Client: One glutamate stands out in this site: it sits on a helix, hydrogen-bonded to a neighbouring tyrosine and asparagine of my nanobody. The target is a tRNA-specific adenosine deaminase from Fibrobacterota.

Target sequence: MKDEEMNKAKQPKAATSNLKASETSDLTAHTLEDERFMRMALREAEKAFDEKEIPIGCVIVKDGVVIGKGHNQIEMLKDATAHAEILSIGTAASSLENWRLDGCTLYVTLEPCPMCAGAILNSRISRVVYGSPDTRFGGCGTTIDVISNNALKREVEVVGGLLADECLGLLKAFFQKMRLEKGDSGNKGIS

Starting nanobody: ELQLVESGGGLVQAGGSLTVSCAASGFTFSNYAMHWSRQAPGKERELVATIIYNGRTIYADTVKGRFTISRDNAKNTLYLQMNSLKPEDTAMYYCARDRSNLYGEFYWGQGTQVTVSG

Consultant: That is target Glu46, met by binder Tyr53 and Asn54 in CDR2. CDR1 lies against target Asp165 and Glu166, while CDR3 reaches Arg136, Leu168 and Lys172. Numbering runs sequentially along each chain, with no antibody scheme. Every structure and binding effect discussed here is computed, not measured. Each design is compared with the parent, meaning the best one so far.

Client: Is a binder with Ile52→Leu + Ile58→Tyr + Arg99→Gly expected to keep, gain or lose binding?

Consultant: It is expected to lose binding. In the parent's CDR2, Ile52 rests on target Leu170, and Ile58 on Ala173 and Lys177. Arg99 in CDR3 only grazes target Leu168 and Lys172. The variant cannot be placed reliably on the target, and no single substitution can be blamed.

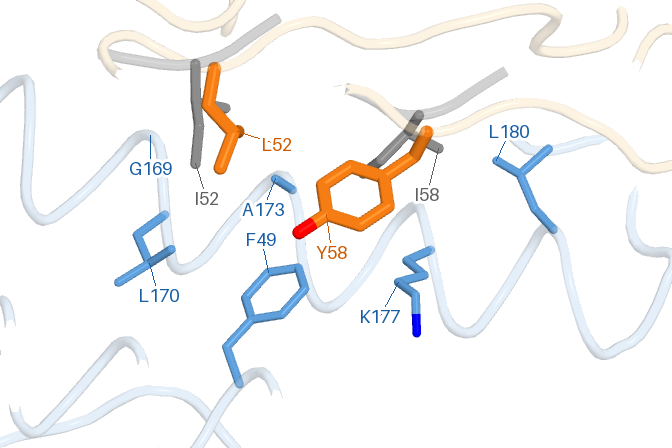
Ile58→Tyr and Ile52→Leu are shown with old side chains in gray, new ones in orange, and target residues including Leu170, Ala173 and Lys177 in blue. Dashes in these pictures mark polar contacts in a single prediction; only those that persist from model to model count as bonds in the text.

Client: Would Tyr53→Lys disrupt binding?

Consultant: Yes, predicted binding falls. Besides bonding to Glu46, the tyrosine lies against target Leu42 and Glu166. Lysine might seem suited to those glutamates, but it yields no dependable pose. I infer that a positive charge cannot stand in for the ring's packing.

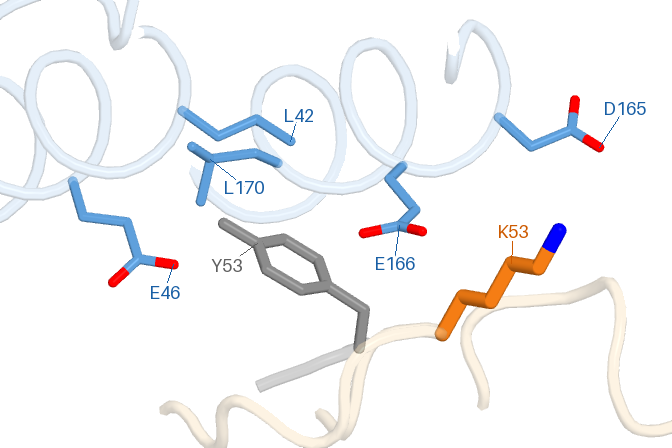
Tyr53→Lys is shown beside target Leu42, Glu46 and Glu166.

Client: If we swap in Tyr53→Asn, does the binder hold on any differently?

Consultant: Yes, it is predicted to lose hold, and its placement is uncertain. Asparagine can form hydrogen bonds, but is probably too short to reach target Glu46 while covering Leu42.

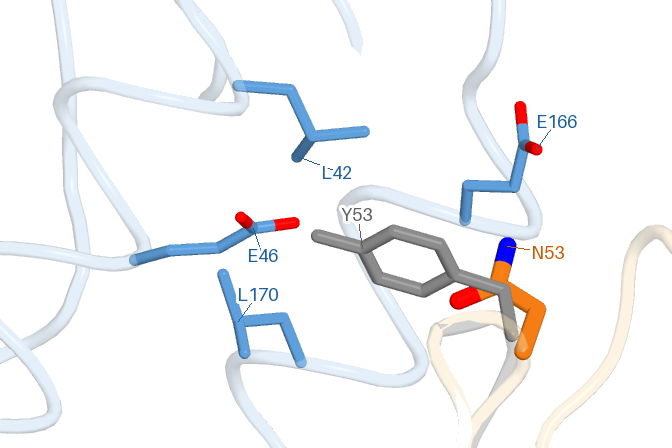
Tyr53→Asn is laid onto the parent's pose near target Leu42, Glu46 and Glu166.

Client: Does the Tyr53→Gln design hold on as well as the parent?

Consultant: No, its modelled hold is weaker, with no trustworthy pose. Glutamine reaches further than asparagine, so polarity and extra length seem insufficient without the broad aromatic face.

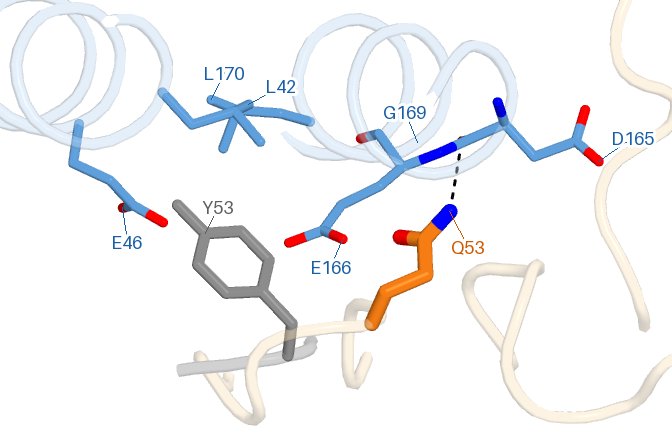
Tyr53→Gln appears among target Leu42, Glu46, Glu166 and Leu170.

Client: I only have budget for designs that improve binding. Does Tyr53→Gln + Arg56→Asp + Phe106→His qualify?

Consultant: It doesn't; predicted binding goes down. Arg56 in CDR2 leans on target Phe49 and forms a salt bridge with Asp50, which an aspartate would probably repel. Phe106 in CDR3 just brushes target Gln176. The new contacts are unresolved, and since Tyr53→Gln is unfavorable alone, the effect of the other substitutions is unknown.

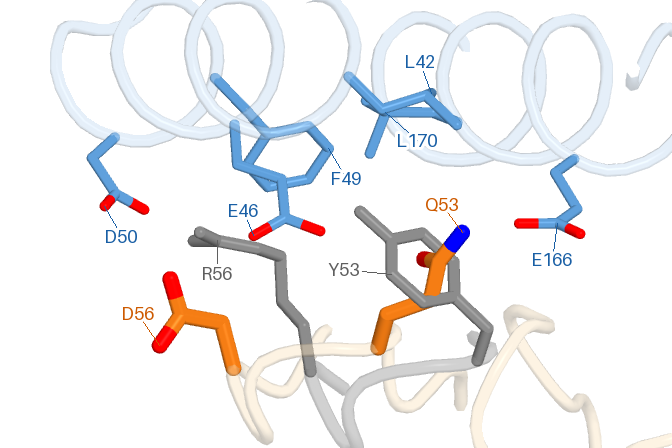
Tyr53→Gln and Arg56→Asp are shown with target Leu42, Glu46, Phe49 and Asp50.

Client: What is expected of Asn54→His: binding kept, gained or lost?

Consultant: Lost ground is the prediction. The parent's Asn54 hydrogen-bonds to target Glu46, whereas histidine gives no convincing arrangement. Its bulkier ring may not present a donor in the same spot.

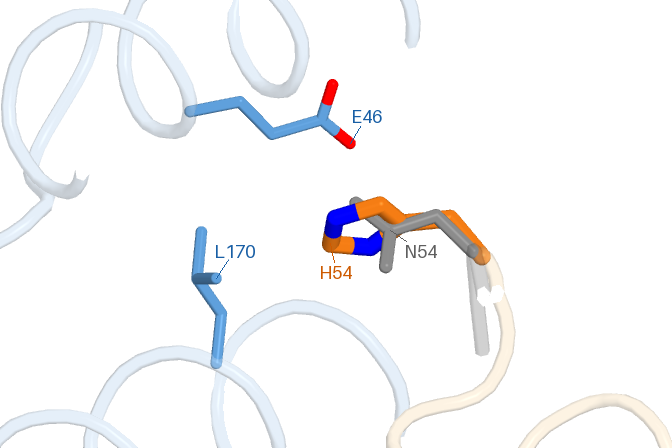
Asn54→His is overlaid on the parent's pose beside target Glu46 and Leu170.

Client: Would Asn54→Asp disrupt binding?

Consultant: Yes, computed binding is weaker, and no clear pose emerges. Aspartate keeps asparagine's size but trades the donor amide for a negative charge, a likely mismatch with target Glu46. The starting design remains the parent.

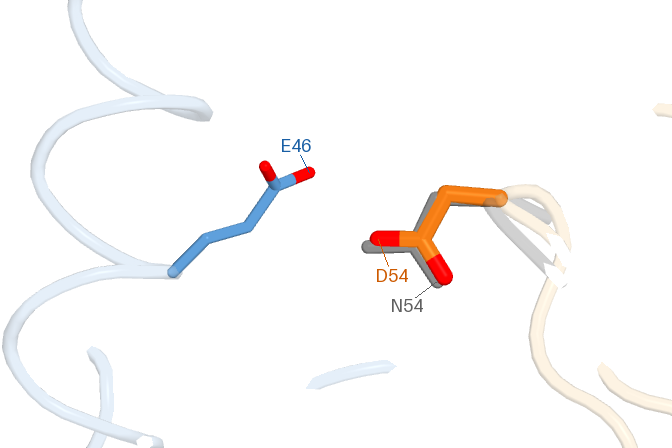
Asn54→Asp is laid onto the parent's pose next to target Glu46.

Client: With Asn31→Thr swapped in, does the hold change?

Consultant: Yes, it is predicted to hold on far better. In CDR1, Asn31 sits against target Asp165 and Glu166. Threonine keeps that packing and adds a hydrogen bond to Asp165. A hydroxyl on a short, branched side chain suits a nearby carboxylate, which plausibly explains the gain. This design becomes the parent.

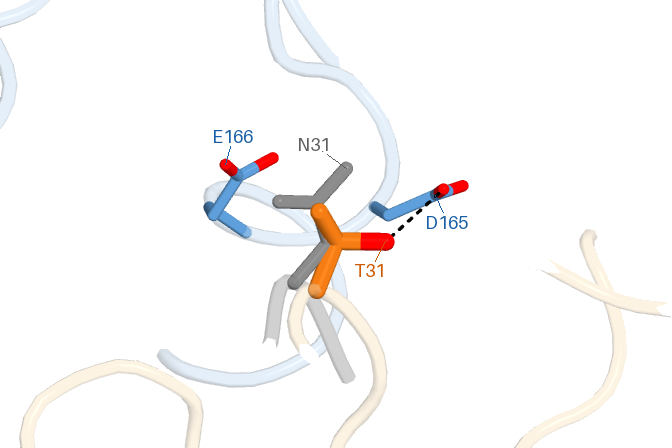
Asn31→Thr is shown with target Asp165 and Glu166.

Client: Does the Ala33→Gln design still hold on as well?

Consultant: No, its predicted hold is far weaker. Ala33 in CDR1 now makes only light contact with target Gly169, and the glutamine variant has no reliable placement. Facing a glycine means facing the helix backbone, so there may be little room for a long side chain.

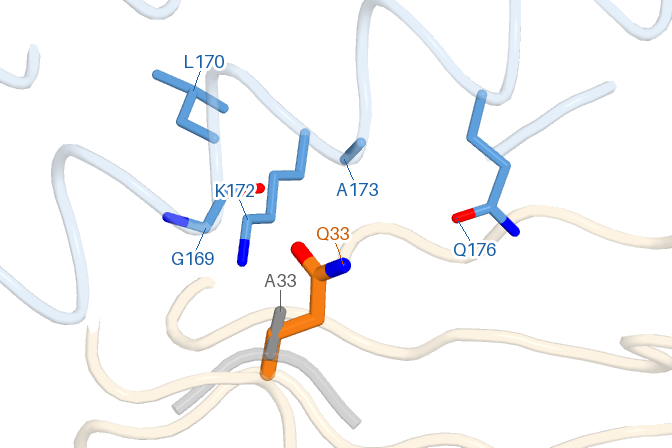
Ala33→Gln appears near target Gly169, Lys172 and Ala173.

Client: Does Asn54→Arg earn a place in my budget?

Consultant: It doesn't; predicted binding drops sharply. Arginine could in principle pair with target Glu46, yet no credible pose replaces the asparagine's hydrogen bond. With histidine and aspartate also losing, this position seems to need a small, neutral donor.

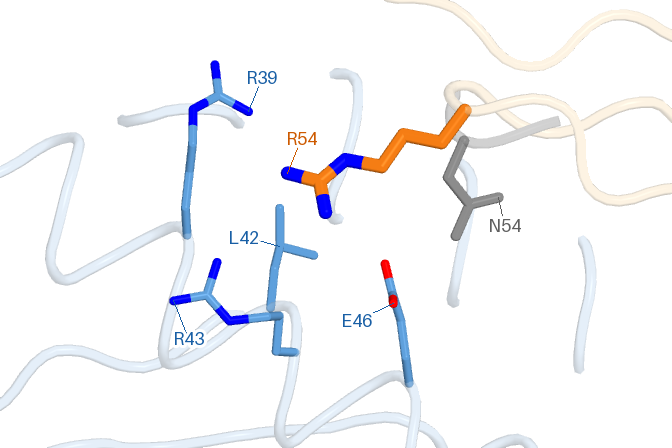
Asn54→Arg is overlaid on the parent's pose near target Arg39, Arg43 and Glu46.

Client: Should I expect Tyr53→Met + Ser100→Thr + Asn101→His to keep, gain or lose binding?

Consultant: Expect a large loss. In the parent's CDR3, Ser100 skims target Leu168, and Asn101 skims Thr135, Leu168 and Lys172. The variant's contacts cannot be read with confidence. Removing Tyr53's ring and hydroxyl fits the earlier losses, though this design does not isolate it.

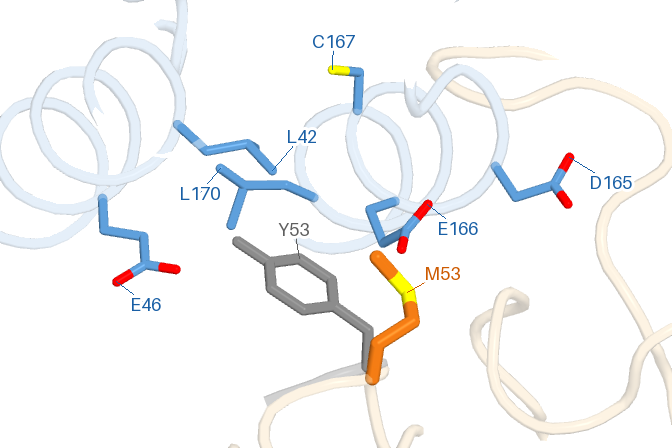
Tyr53→Met is laid onto the parent's pose among target Leu42, Glu46 and Glu166.

Client: Would Asn101→Asp disrupt binding?

Consultant: No, it enhances predicted binding. Where asparagine made only glancing contact, Asp101 hydrogen-bonds to target Thr135 and has a backbone hydrogen bond with Lys172. A carboxylate is a good acceptor for threonine, and the nearby lysine may favor its charge. The substitution joins Thr31 in the parent.

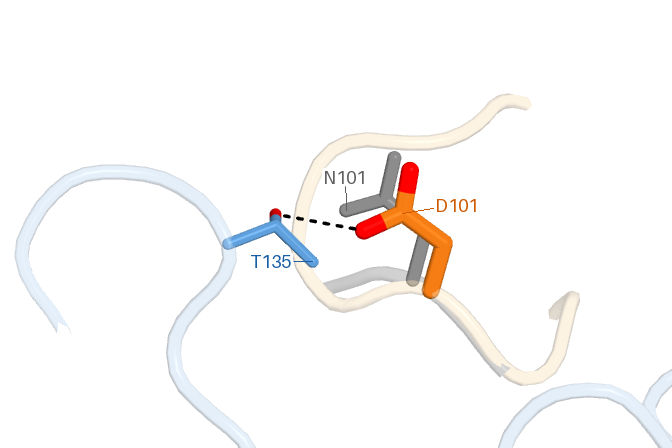
Asn101→Asp is shown beside target Thr135.

Client: If we swap in Tyr107→Lys, is the hold any different?

Consultant: Yes, the modelled hold is much weaker. Tyr107, at the end of CDR3, rests against target Lys2, and its replacement leaves the pose undetermined. Lost packing and repulsion between lysines are possible causes, although a contact so near the target's chain end is a thin explanation for so large a drop.

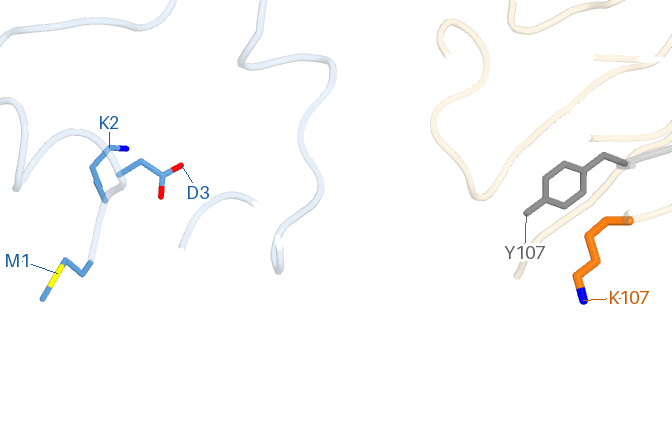
Tyr107→Lys appears with target Met1, Lys2 and Asp3.

Client: Does Arg99→Gly + Leu102→Ile + Phe106→Met hold on as well as the parent?

Consultant: Yes, and it is predicted to do better. In CDR3, positions 99 and 106 remain marginal contacts. Ile102 keeps leucine's packing against target Leu168 but exchanges Leu171 for Ile190. Binder Tyr103 also gains contact with Ile190, and framework Leu47 with target Leu180. Improved nonpolar packing may be the reason, but no substitution can be credited alone. All three carry forward.

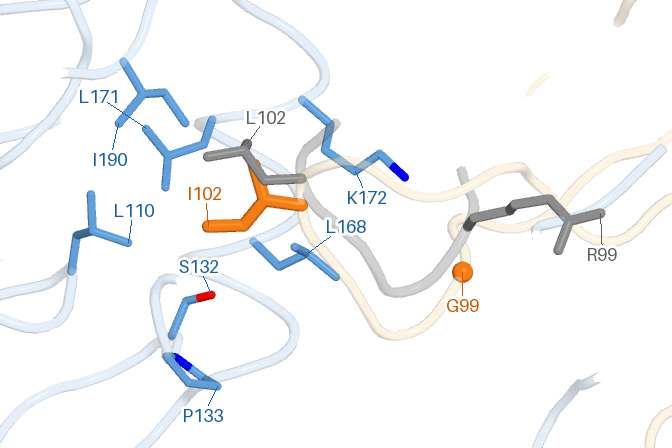
Leu102→Ile and Arg99→Gly are shown with target Leu168, Leu171, Lys172 and Ile190.

Client: On the same budget rule, does Tyr32→Val qualify?

Consultant: It qualifies; computed binding goes up. Valine in CDR1 still sits against target Asp165 but gives up tyrosine's hydrogen bond to it. The pose shifts, and binder Tyr103 gains packing against target Asp134. Meanwhile, binder His35 loses a hydrogen bond to target Gln176, and Ile102 leaves target Ile190. These contacts don't readily explain the gain, though a smaller side chain may let the binder settle differently. This is the new parent.

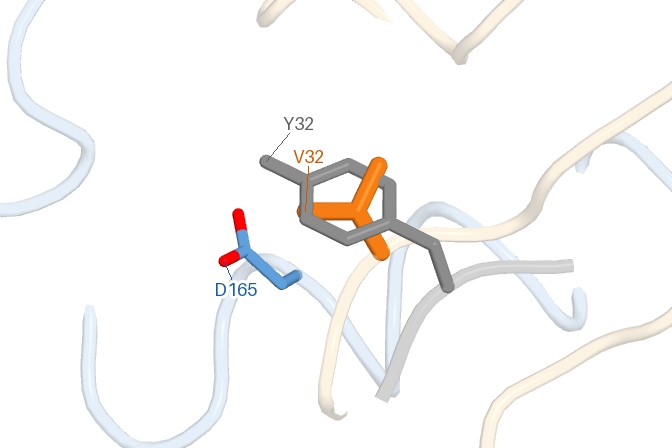
Tyr32→Val is shown next to target Asp165.

Client: Is Met106→Gln expected to keep, gain or lose binding?

Consultant: It is expected to keep about the same binding. Methionine only brushes target Glu4 and Gln176, and glutamine brushes Gln176 alone. The pose shifts and binder Tyr103 loses its packing against target Asp134. Position 106 seems peripheral enough to accept either side chain, and the parent keeps methionine.

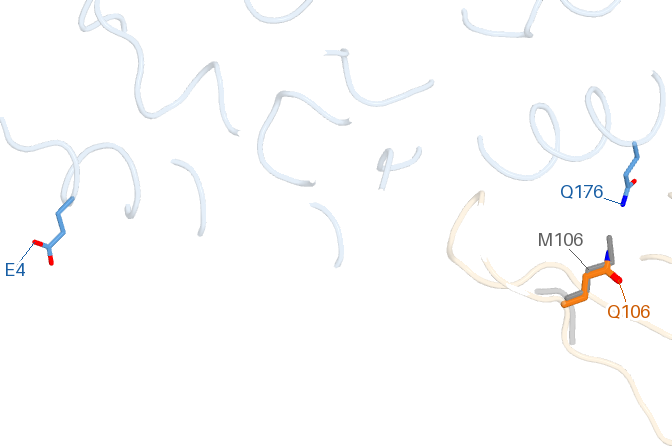
Met106→Gln appears with target Glu4 and Gln176.

Client: Which design comes out best overall?

Consultant: The one carrying Asn31→Thr + Tyr32→Val + Arg99→Gly + Asn101→Asp + Leu102→Ile + Phe106→Met. It is predicted to bind far better than the start, with a confidently modelled interface.

Final sequence: ELQLVESGGGLVQAGGSLTVSCAASGFTFSTVAMHWSRQAPGKERELVATIIYNGRTIYADTVKGRFTISRDNAKNTLYLQMNSLKPEDTAMYYCARDGSDIYGEMYWGQGTQVTVSG

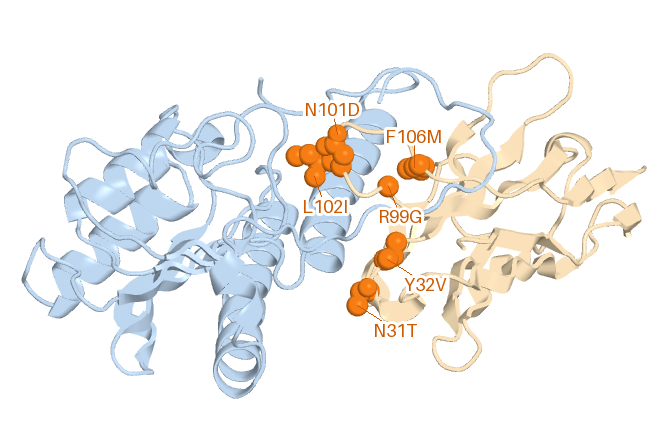
The whole final complex shows the target in pale blue and the binder in pale orange, with side chains that differ from the start as orange spheres.

Client: So what does this target want from a binder?

Consultant: The predictions favor neutral hydrogen-bond donors facing target Glu46 and Asp165: aromatic Tyr53 and small Asn54 at the former, Thr31 at the latter. Beside Thr31, they favor compact side chains, valine at 32 and alanine at 33. In CDR3, they favor an acceptor, Asp101, facing target Thr135.

The best model also sets nonpolar Ile52, Ile58 and Ile102 against target Leu170, Ala173 and Leu168 respectively, and pairs Arg56 with target Asp50, though these positions change only in combined designs. Other contacts go untested: binder Tyr103 along the target loop from Asp134 to Arg136, Asp98 and Gly104 at target Lys172, and Leu47 and Thr50 at target Gln176.

The predictions argue against removing the ring at binder position 53, adding bulk or charge at 54, and placing glutamine at 33 or lysine at 107. Around target Glu46 in particular, an opposite charge appears to be no substitute for a side chain that fits.